The target is the gliding motility lipoprotein GldH from a Bacteroidales bacterium: MRRPLYASILLLALSSCSSDERVAFSEFRDMGSQGWPRMAALDFTLPPDSVNDGSPKALMLSIRHTEATDCDTLWVAVERSAAGSPLSVDTIPVALADHRGAWLGKGVRGLYEVTCTIDTLTSYPEDYSVTLTHAMTGETIPGIINVGLILSRQ

The starting design is a 67-residue minibinder: MRRRREPGEELTEEDYEYFDFLERFFSSPSSNPMESFLRFLEEVEDEEEREELLWLLRRYLERKRRQ

Co-folded model of the target and the binder:
Amino acid sequence: MRRPLYASILLLALSSCSSDERVAFSEFRDMGSQGWPRMAALDFTLPPDSVNDGSPKALMLSIRHTEATDCDTLWVAVERSAAGSPLSVDTIPVALADHRGAWLGKGVRGLYEVTCTIDTLTSYPEDYSVTLTHAMTGETIPGIINVGLILSRQ
Amino acid sequence: MRRRREPGEELTEEDYEYFDFLERFFSSPSSNPMESFLRFLEEVEDEEEREELLWLLRRYLERKRRQ
């Protein structure tokens, strides 16, 4: 009698755990089956900067997507704020494919990850938050599985 | 990766690239990363490809348990 394949995978997943010690913050927001809608603002609050030794930390954006994504470049609006007060808004290009349509991300077949550094921080204020929204003309960007913000020590 | 793999089969460079992705995907906190990954797998129409991806996922998880 064969066990269900997903049940075996689920049991193995429950017993797995690992982390990168240089990563000070990593959070991902999962999308629904239709992708990333325009109205989905992804909010991230960085942990307190308790070790303010002036060392540089990379703030990185991660996009995980499938072949269903229909754009070569995903424009992302990055809003920074502290204690609820806006500090800046920048719109950045995230290249998902080259000019020939070949996916640039790394990953498994049909599931790709693009990571790019959007800032280098030596320090940041208390209650520092980043809000991500897509800045494309379409309503919903298909194939986006999840979107992450990562802070990593260099 | 066109065939069902033997449990003791040597891992390729491509397999290690897959493991690197899985490590990033599952070590990144989100509400339910396994459900998100399995939803992706359900979209893979080629049954042989889906079985290969599942085999690789299982191998990855087994290796992580031993570390």
């Amino acid at each position: 009698m064969r066990r269900p394949l997903y049940a075996s995978i689920l049991l193995l997943a429950l017993s797995s755990c690992s982390s990168d010690e240089r990563v000070a913050f990593s959070e991902f927001r999962d999308m629904g089956s239709q992708g990333w809608p325009r109205m989905a603002a992804l909010d991230f609050t960085l942990p307190p900067d308790s070790v303010n030794d002036g060392s540089p930390k990379a703030l990185m954006l991660s996009i995980r997507h499938t072949e269903a994504t229909d754009c070569d470049t995903l424009w992302v609006a990055v809003e920074r704020s502290a204690a609820g007060s806006p500090l800046s808004v920048d719109t950045i290009p995230v290249a998902l494919a080259d000019h020939r349509g070949a996916w640039l991300g790394k990953g498994v077949r049909g599931l790709y990850e693009v990571t790019c550094t959007i800032d280098t921080l030596t320090s940041y204020p208390e209650d520092y938050s980043v809000t991500l929204t897509h800045a494309m003309t379409g309503e919903t960007i298909p194939g986006i599985i999840n979107v992450g913000l990562i802070l990593s020590r260099q | 990766m066109r065939r069902r793999r033997e449990p003791g089969e040597e891992l390729t460079e491509e397999d290690y690239e897959y493991f690197d992705f899985l490590e990033r995907f599952f070590s990144s906190p989100s509400s339910n990363p396994m459900e998100s990954f399995l939803r992706f797998l359900e979209e893979v129409e080629d049954e042989e490809e889906r079985e290969e991806l599942l085999w690789l996922l299982r191998r990855y998880l087994e290796r992580k348990r031993r570390q």

The site spans several strands of GldH and the loops beside them. Target Val108, Leu111 and Ile145 offer a hydrophobic surface, with charged Arg64, Lys106, Arg109 and Glu113 around it. The binder's first two helices lay Tyr18, Phe21, Phe25, Phe37 and Phe40 on this surface. The loop between those helices, binder Ser28 to Asn32, runs along target Ser26 to Asp30, and the third helix reaches target Arg109. Every structure and effect described here comes from a computed model of the interface, and none from measurement.

The first mutant carries S28G. Binder Ser28, in the loop, rests against target Phe28 and hydrogen bonds to target Arg64. The edit is expected to hurt, and the starting design remains the running best. The mutant cannot be placed reliably on the target, so its contacts are unknown. Glycine has no hydroxyl and frees the backbone, and either change could unsettle this end of the loop.

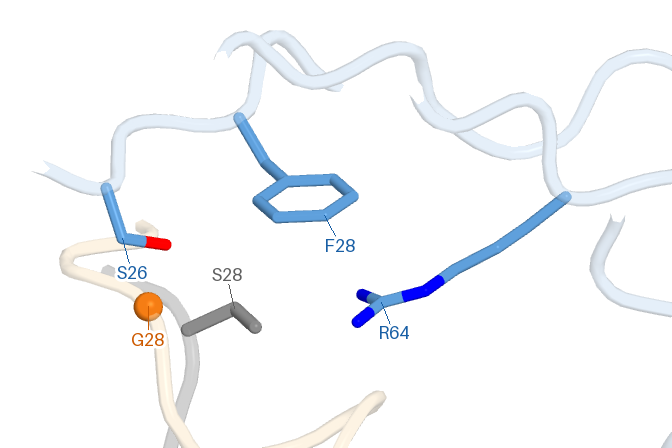
S28G is laid onto the earlier design's pose, with the old side chain in gray, the new residue in orange and target Ser26, Phe28 and Arg64 in blue. Dashes in these pictures mark polar contacts in a single prediction; a bond that most other predictions lack is treated as absent in the text.

E49L replaces a glutamate in the binder's third helix that lies against target Arg109 and forms a salt bridge with it. The edit is predicted to be harmless, but it brings no gain and is not kept. Leucine only grazes the arginine. Among other shifts, binder Tyr18 and Phe21 gain packing with target Leu111 and Tyr112 respectively, while binder Arg5 comes near the like charge of Arg109. The salt bridge may be dispensable, or the new packing may offset its loss.

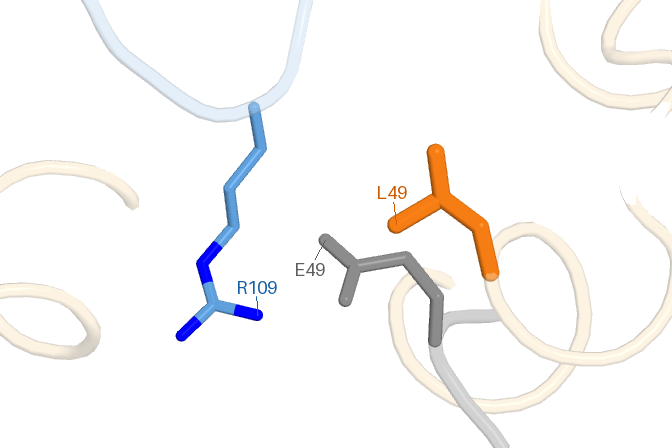
E49L is shown beside target Arg109.

In the binder loop, S31E changes a serine that hydrogen bonds to target Asp30 through both backbone and side chain. Predicted binding is much stronger, and this mutant becomes the running best. Glu31 hardly contacts Asp30 in this model, and an acid placed near another acid would ordinarily look unfavorable. The contacts do not explain the gain.

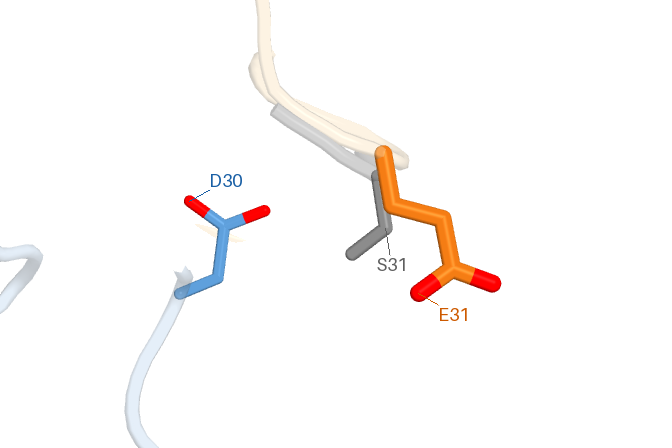
S31E is shown with target Asp30.

S28G is now made with Glu31 in place, again removing the serine that meets target Phe28 and Arg64. It is predicted to be very harmful, so Ser28 stays. As before, no dependable arrangement of the complex emerges. A loss in both backgrounds suggests that the serine helps seat the loop, perhaps through its hydrogen bond to Arg64.

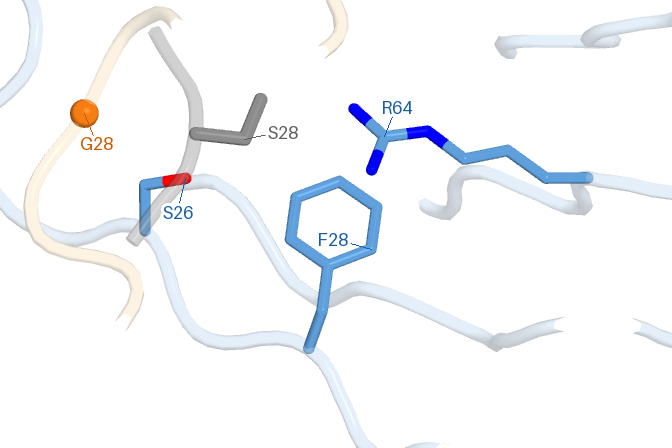
S28G appears among target Ser26, Phe28 and Arg64.

E23K reverses a charge on the binder's first helix, where Glu23 just brushes target Ser18. Predicted binding is weaker, and the edit is dropped. The lysine finds no lasting partner on the target. Added positive charge may be unwelcome near a site with several basic residues, though no direct contact shows this.

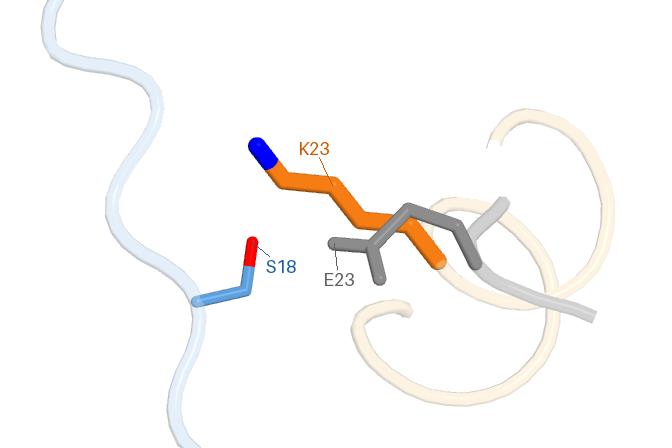
E23K is shown near target Ser18.

E52P puts proline into the third helix, in place of a glutamate that has only glancing contact with target Arg109. This is expected to hurt, and Glu52 is retained. Pro52 makes no consistent target contact. Elsewhere, binder Ser28 loses its hydrogen bond to target Arg64 and binder Pro29 its backbone bond to target Phe28, although new packing appears at target Lys106 and Leu5. Proline cannot donate a helical hydrogen bond, so it may distort the helix and alter how the whole binder sits.

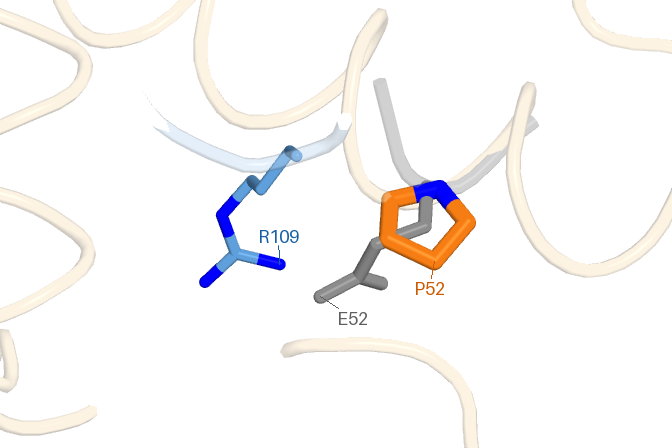
E52P is drawn with target Arg109.

Binder Phe37, on the second helix, lies against target Leu111, and F37Q exchanges its ring for a polar amide. Predicted binding is far weaker, leaving the running best unchanged. The mutant's position on the target is too uncertain to read contacts from. The ring probably supplies hydrophobic packing that glutamine cannot, and it may also support the binder's own fold.

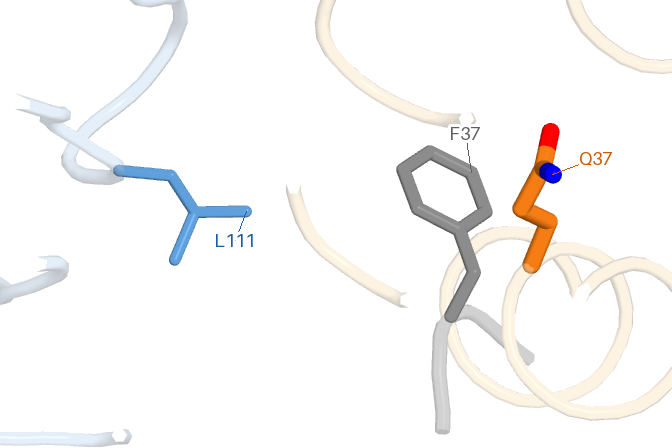
F37Q is shown with target Leu111.

Y18D swaps a large aromatic residue on the first helix for a short acid. In the running best, Tyr18 touches target Val108 and Leu111. The edit is expected to help greatly, and it joins S31E in the new running best. Asp18 keeps only the Val108 contact, and the salt bridge from binder Glu14 to target Arg109 disappears, so added contact is not the explanation. One possibility is that a negative charge suits the target segment bearing Lys106 and Arg109, even without a direct ion pair.

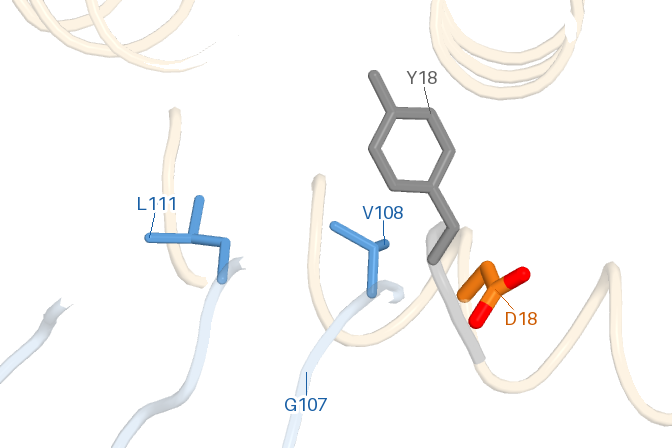
Y18D is shown against target Gly107, Val108 and Leu111.

E49D keeps the charge but shortens the binder side chain that forms a salt bridge with target Arg109. It is predicted to be harmful and is set aside. Asp49 still touches the arginine, but the bridge is gone. That loss alone is an incomplete explanation, since leucine gives up the same bridge at no predicted cost in the starting design. Side-chain reach may matter, or the bridge may count for more now that binder Glu14 no longer pairs with Arg109.

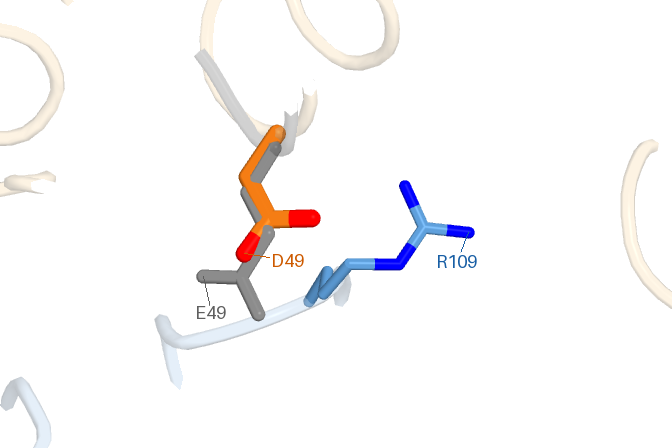
E49D appears beside target Arg109.

F40Y adds a hydroxyl to a ring on the second helix that sits against target Thr66, Gly110 and Leu111. Predicted binding is weaker, so Phe40 stays. Tyrosine keeps those contacts, adds target Val108 and hydrogen bonds to the backbone of target Arg109. The richer set of contacts does not account for the result. Possibly the new bond fails to repay the cost of taking the hydroxyl out of water.

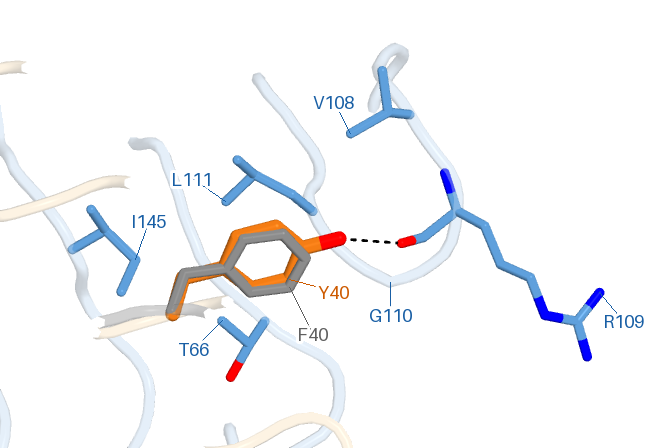
F40Y is shown with target Thr66, Val108, Arg109, Gly110, Leu111 and Ile145, with the old binder laid onto the new pose.

In the running best, Leu53 of the third helix rests on target Val108. L53I moves its branch point next to the backbone without changing its size. The edit is expected to hurt badly and is not carried forward. Ile53 leaves Val108 and only skims target Arg109. Hydrophobic character alone seems insufficient here, and isoleucine's shape may fit both the helix and the target less well.

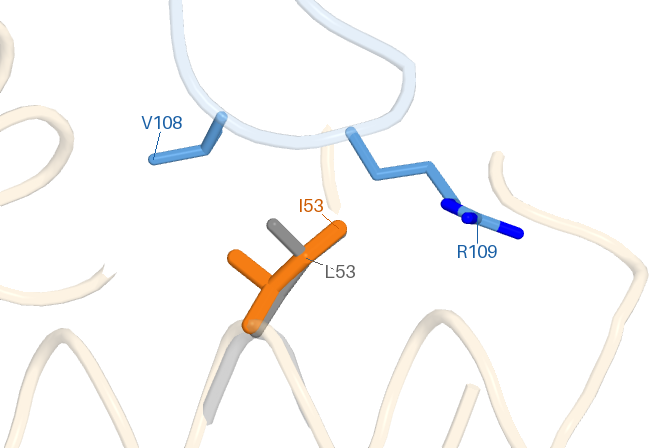
L53I is overlaid on the new pose near target Val108 and Arg109.

P29I alters the binder loop where Pro29 touches target Ser26 and makes a backbone-to-backbone hydrogen bond with target Phe28. Predicted binding is much weaker, and the running best stands. The backbone bond survives, but the side chain now meets target Glu27 instead of Ser26. A bulky, branched residue may be hard to accommodate where the two backbones run so close.

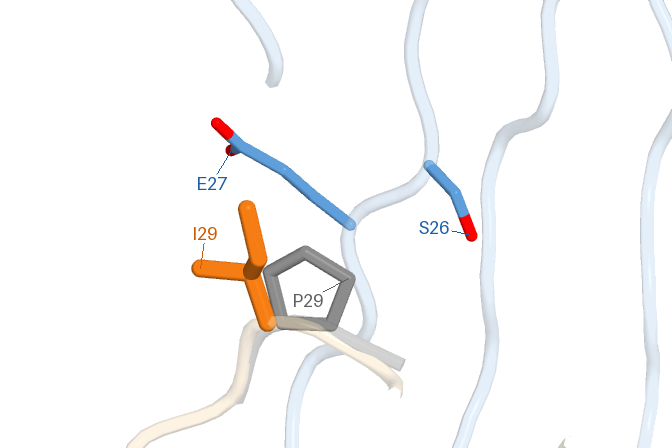
P29I is overlaid on the new pose beside target Ser26 and Glu27.

L53R replaces the binder leucine on target Val108 with a long, positively charged residue. It is predicted to be very harmful and is discarded. Arg53 contacts both Val108 and target Arg109, and hydrogen bonds to the latter's backbone, but it also brings the two positive charges close. Repulsion probably adds to the cost of losing leucine's shape.

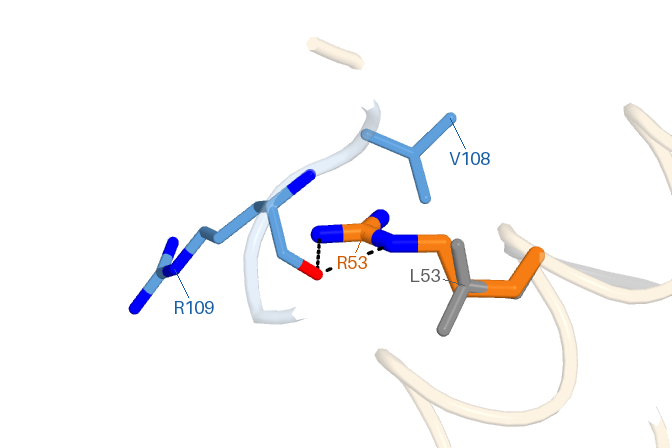
L53R is shown in the new pose with target Val108 and Arg109.

D18E lengthens the binder acid that touches target Val108. Predicted binding is essentially unchanged, and the running best keeps Asp18. Glutamate makes the same contact, while binder Phe21 and Phe40 gain some packing and binder Ser36 loses its hydrogen bond to target Asp30. The similar showing of the two acids fits the idea that charge matters more than exact length here.

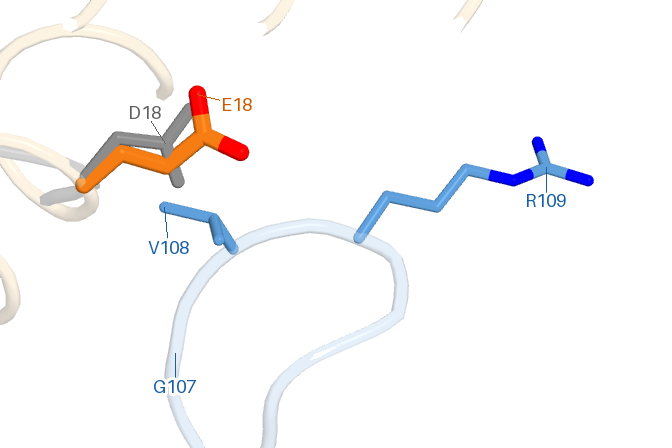
D18E is overlaid on the new pose with target Gly107, Val108 and Arg109.

Binder Arg24, on the first helix, forms a salt bridge with target Glu113, and its backbone hydrogen bonds to target Arg64. R24A trims the side chain to a methyl group. This is expected to hurt, so the arginine remains. Ala24 preserves the backbone bond but cannot pair with Glu113, which makes the missing salt bridge the likely cause.

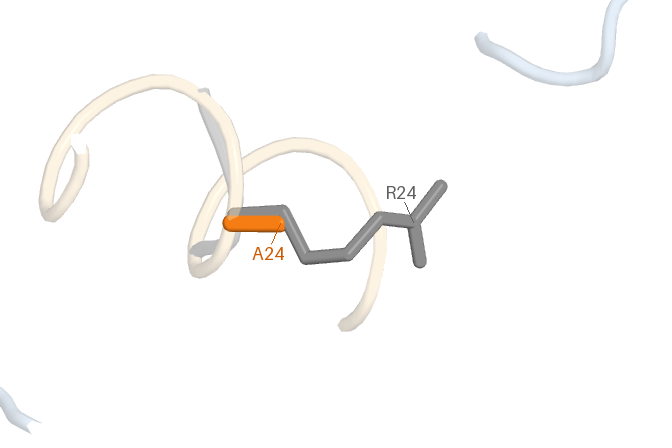
R24A is shown in the new pose, with no target residue near enough to draw.

L53M offers target Val108 a flexible, unbranched side chain in place of the binder's leucine. Predicted binding is far weaker, and Leu53 is kept. Methionine still touches Val108, so the contacts give no clear reason. Taken with isoleucine and arginine, the result suggests a need for leucine's particular shape, whether against the target or between the binder's helices.

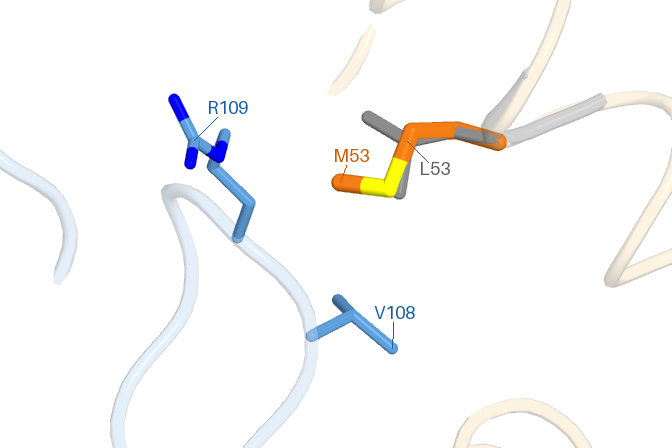
L53M is overlaid on the new pose beside target Val108 and Arg109.

P29M puts methionine in place of the loop proline that meets target Ser26 and bonds to the backbone of target Phe28. The edit is predicted to be harmful and is not adopted. Met29 lies against target Ser26 and Glu27, and its backbone bond moves from Phe28 to Ser26. Binder Glu31 loses a backbone bond to target Asp30 that is present in the running best, and the two acids draw close. Binder Phe25 and Arg39 also lose contact with target Ile145 and Ser33 respectively. The long side chain appears to pull the loop out of alignment.

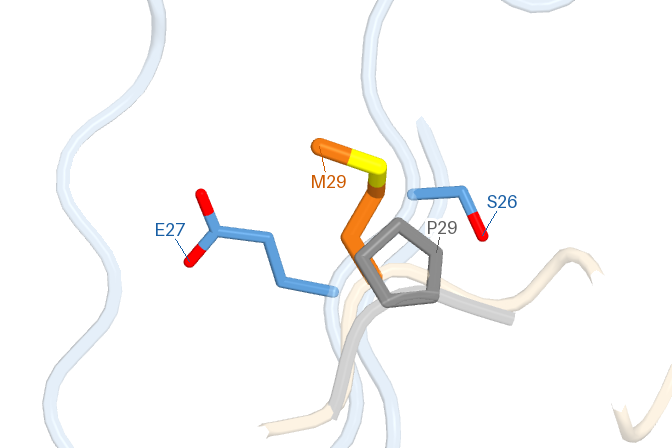
P29M is drawn with target Ser26 and Glu27.

N32R introduces a long, basic side chain at a loop position whose backbone hydrogen bonds to target Asp30. Predicted binding is weaker, and Asn32 stays. Arginine retains the backbone bond but forms no salt bridge with the aspartate. The contacts leave the loss unexplained, though asparagine may better suit the shape of the loop.

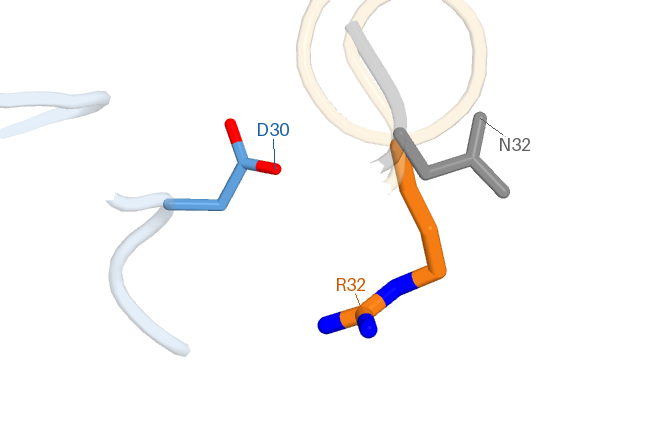
N32R is overlaid on the new pose next to target Asp30.

P29G removes the proline ring that touches target Ser26, at the position whose backbone pairs with target Phe28. The edit is predicted to be helpful, and the mutant becomes the running best. Gly29 keeps the bond to Phe28, and the backbone of binder Ser28 gains one to Ser26. Binder Phe21 and Phe40 add packing with target Glu113 and Val108 respectively, while binder Ser30 no longer rests on Phe28. Since both larger replacements fare poorly, glycine's small size and flexibility probably let the loop settle along the target strand.

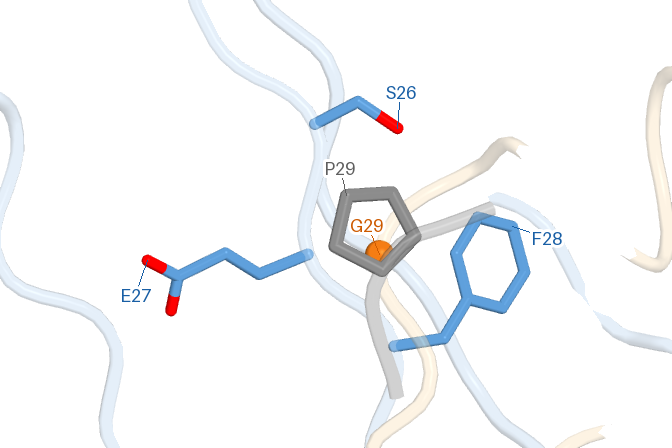
P29G is shown with target Ser26, Glu27 and Phe28.

The overall best design combines Y18D, P29G and S31E: MRRRREPGEELTEEDYEDFDFLERFFSSGSENPMESFLRFLEEVEDEEEREELLWLLRRYLERKRRQ

Its predicted binding is much stronger than that of the starting design, and its interface is modelled with confidence.

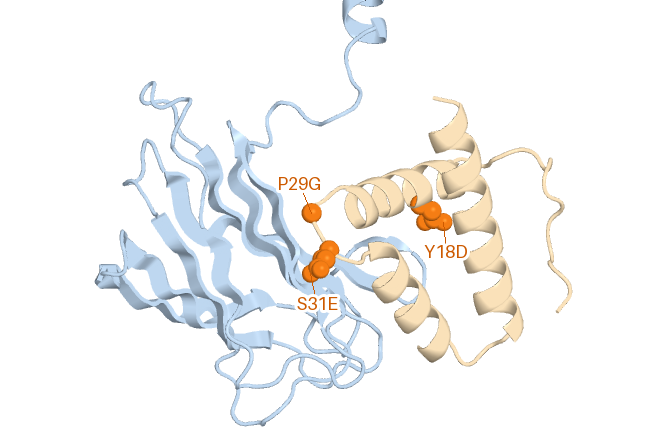
The whole final complex is shown with the target in pale blue, the binder in pale orange and the side chains that differ from the start as orange spheres.

Against this target, the predictions favor a hydrophobic center flanked by a close-fitting polar loop. Binder Phe21, Phe25, Phe37 and Phe40 cover the surface around target Val108, Leu111 and Ile145, with binder Leu22 and Leu53 also on Val108. Where tested, this center is exacting: phenylalanine is preferred to glutamine at 37 and to tyrosine at 40, and leucine at 53 is strongly preferred even to isoleucine or methionine.

Along target Ser26 to Asp30, the favored loop relies largely on backbone hydrogen bonds, with serine at binder position 28, glycine at 29, glutamate at 31 and asparagine at 32. Flexibility has to be placed precisely, since glycine is expected to help at 29 and to hurt at 28. Glu31 brings a large predicted gain for reasons that remain unclear.

Around the center, the predictions favor an acid of either length at binder position 18, Arg24 paired with target Glu113, and Glu49 rather than aspartate facing target Arg109. They argue against bulky residues at binder position 29, proline at 52, and the basic residues tried at 23, 32 and 53.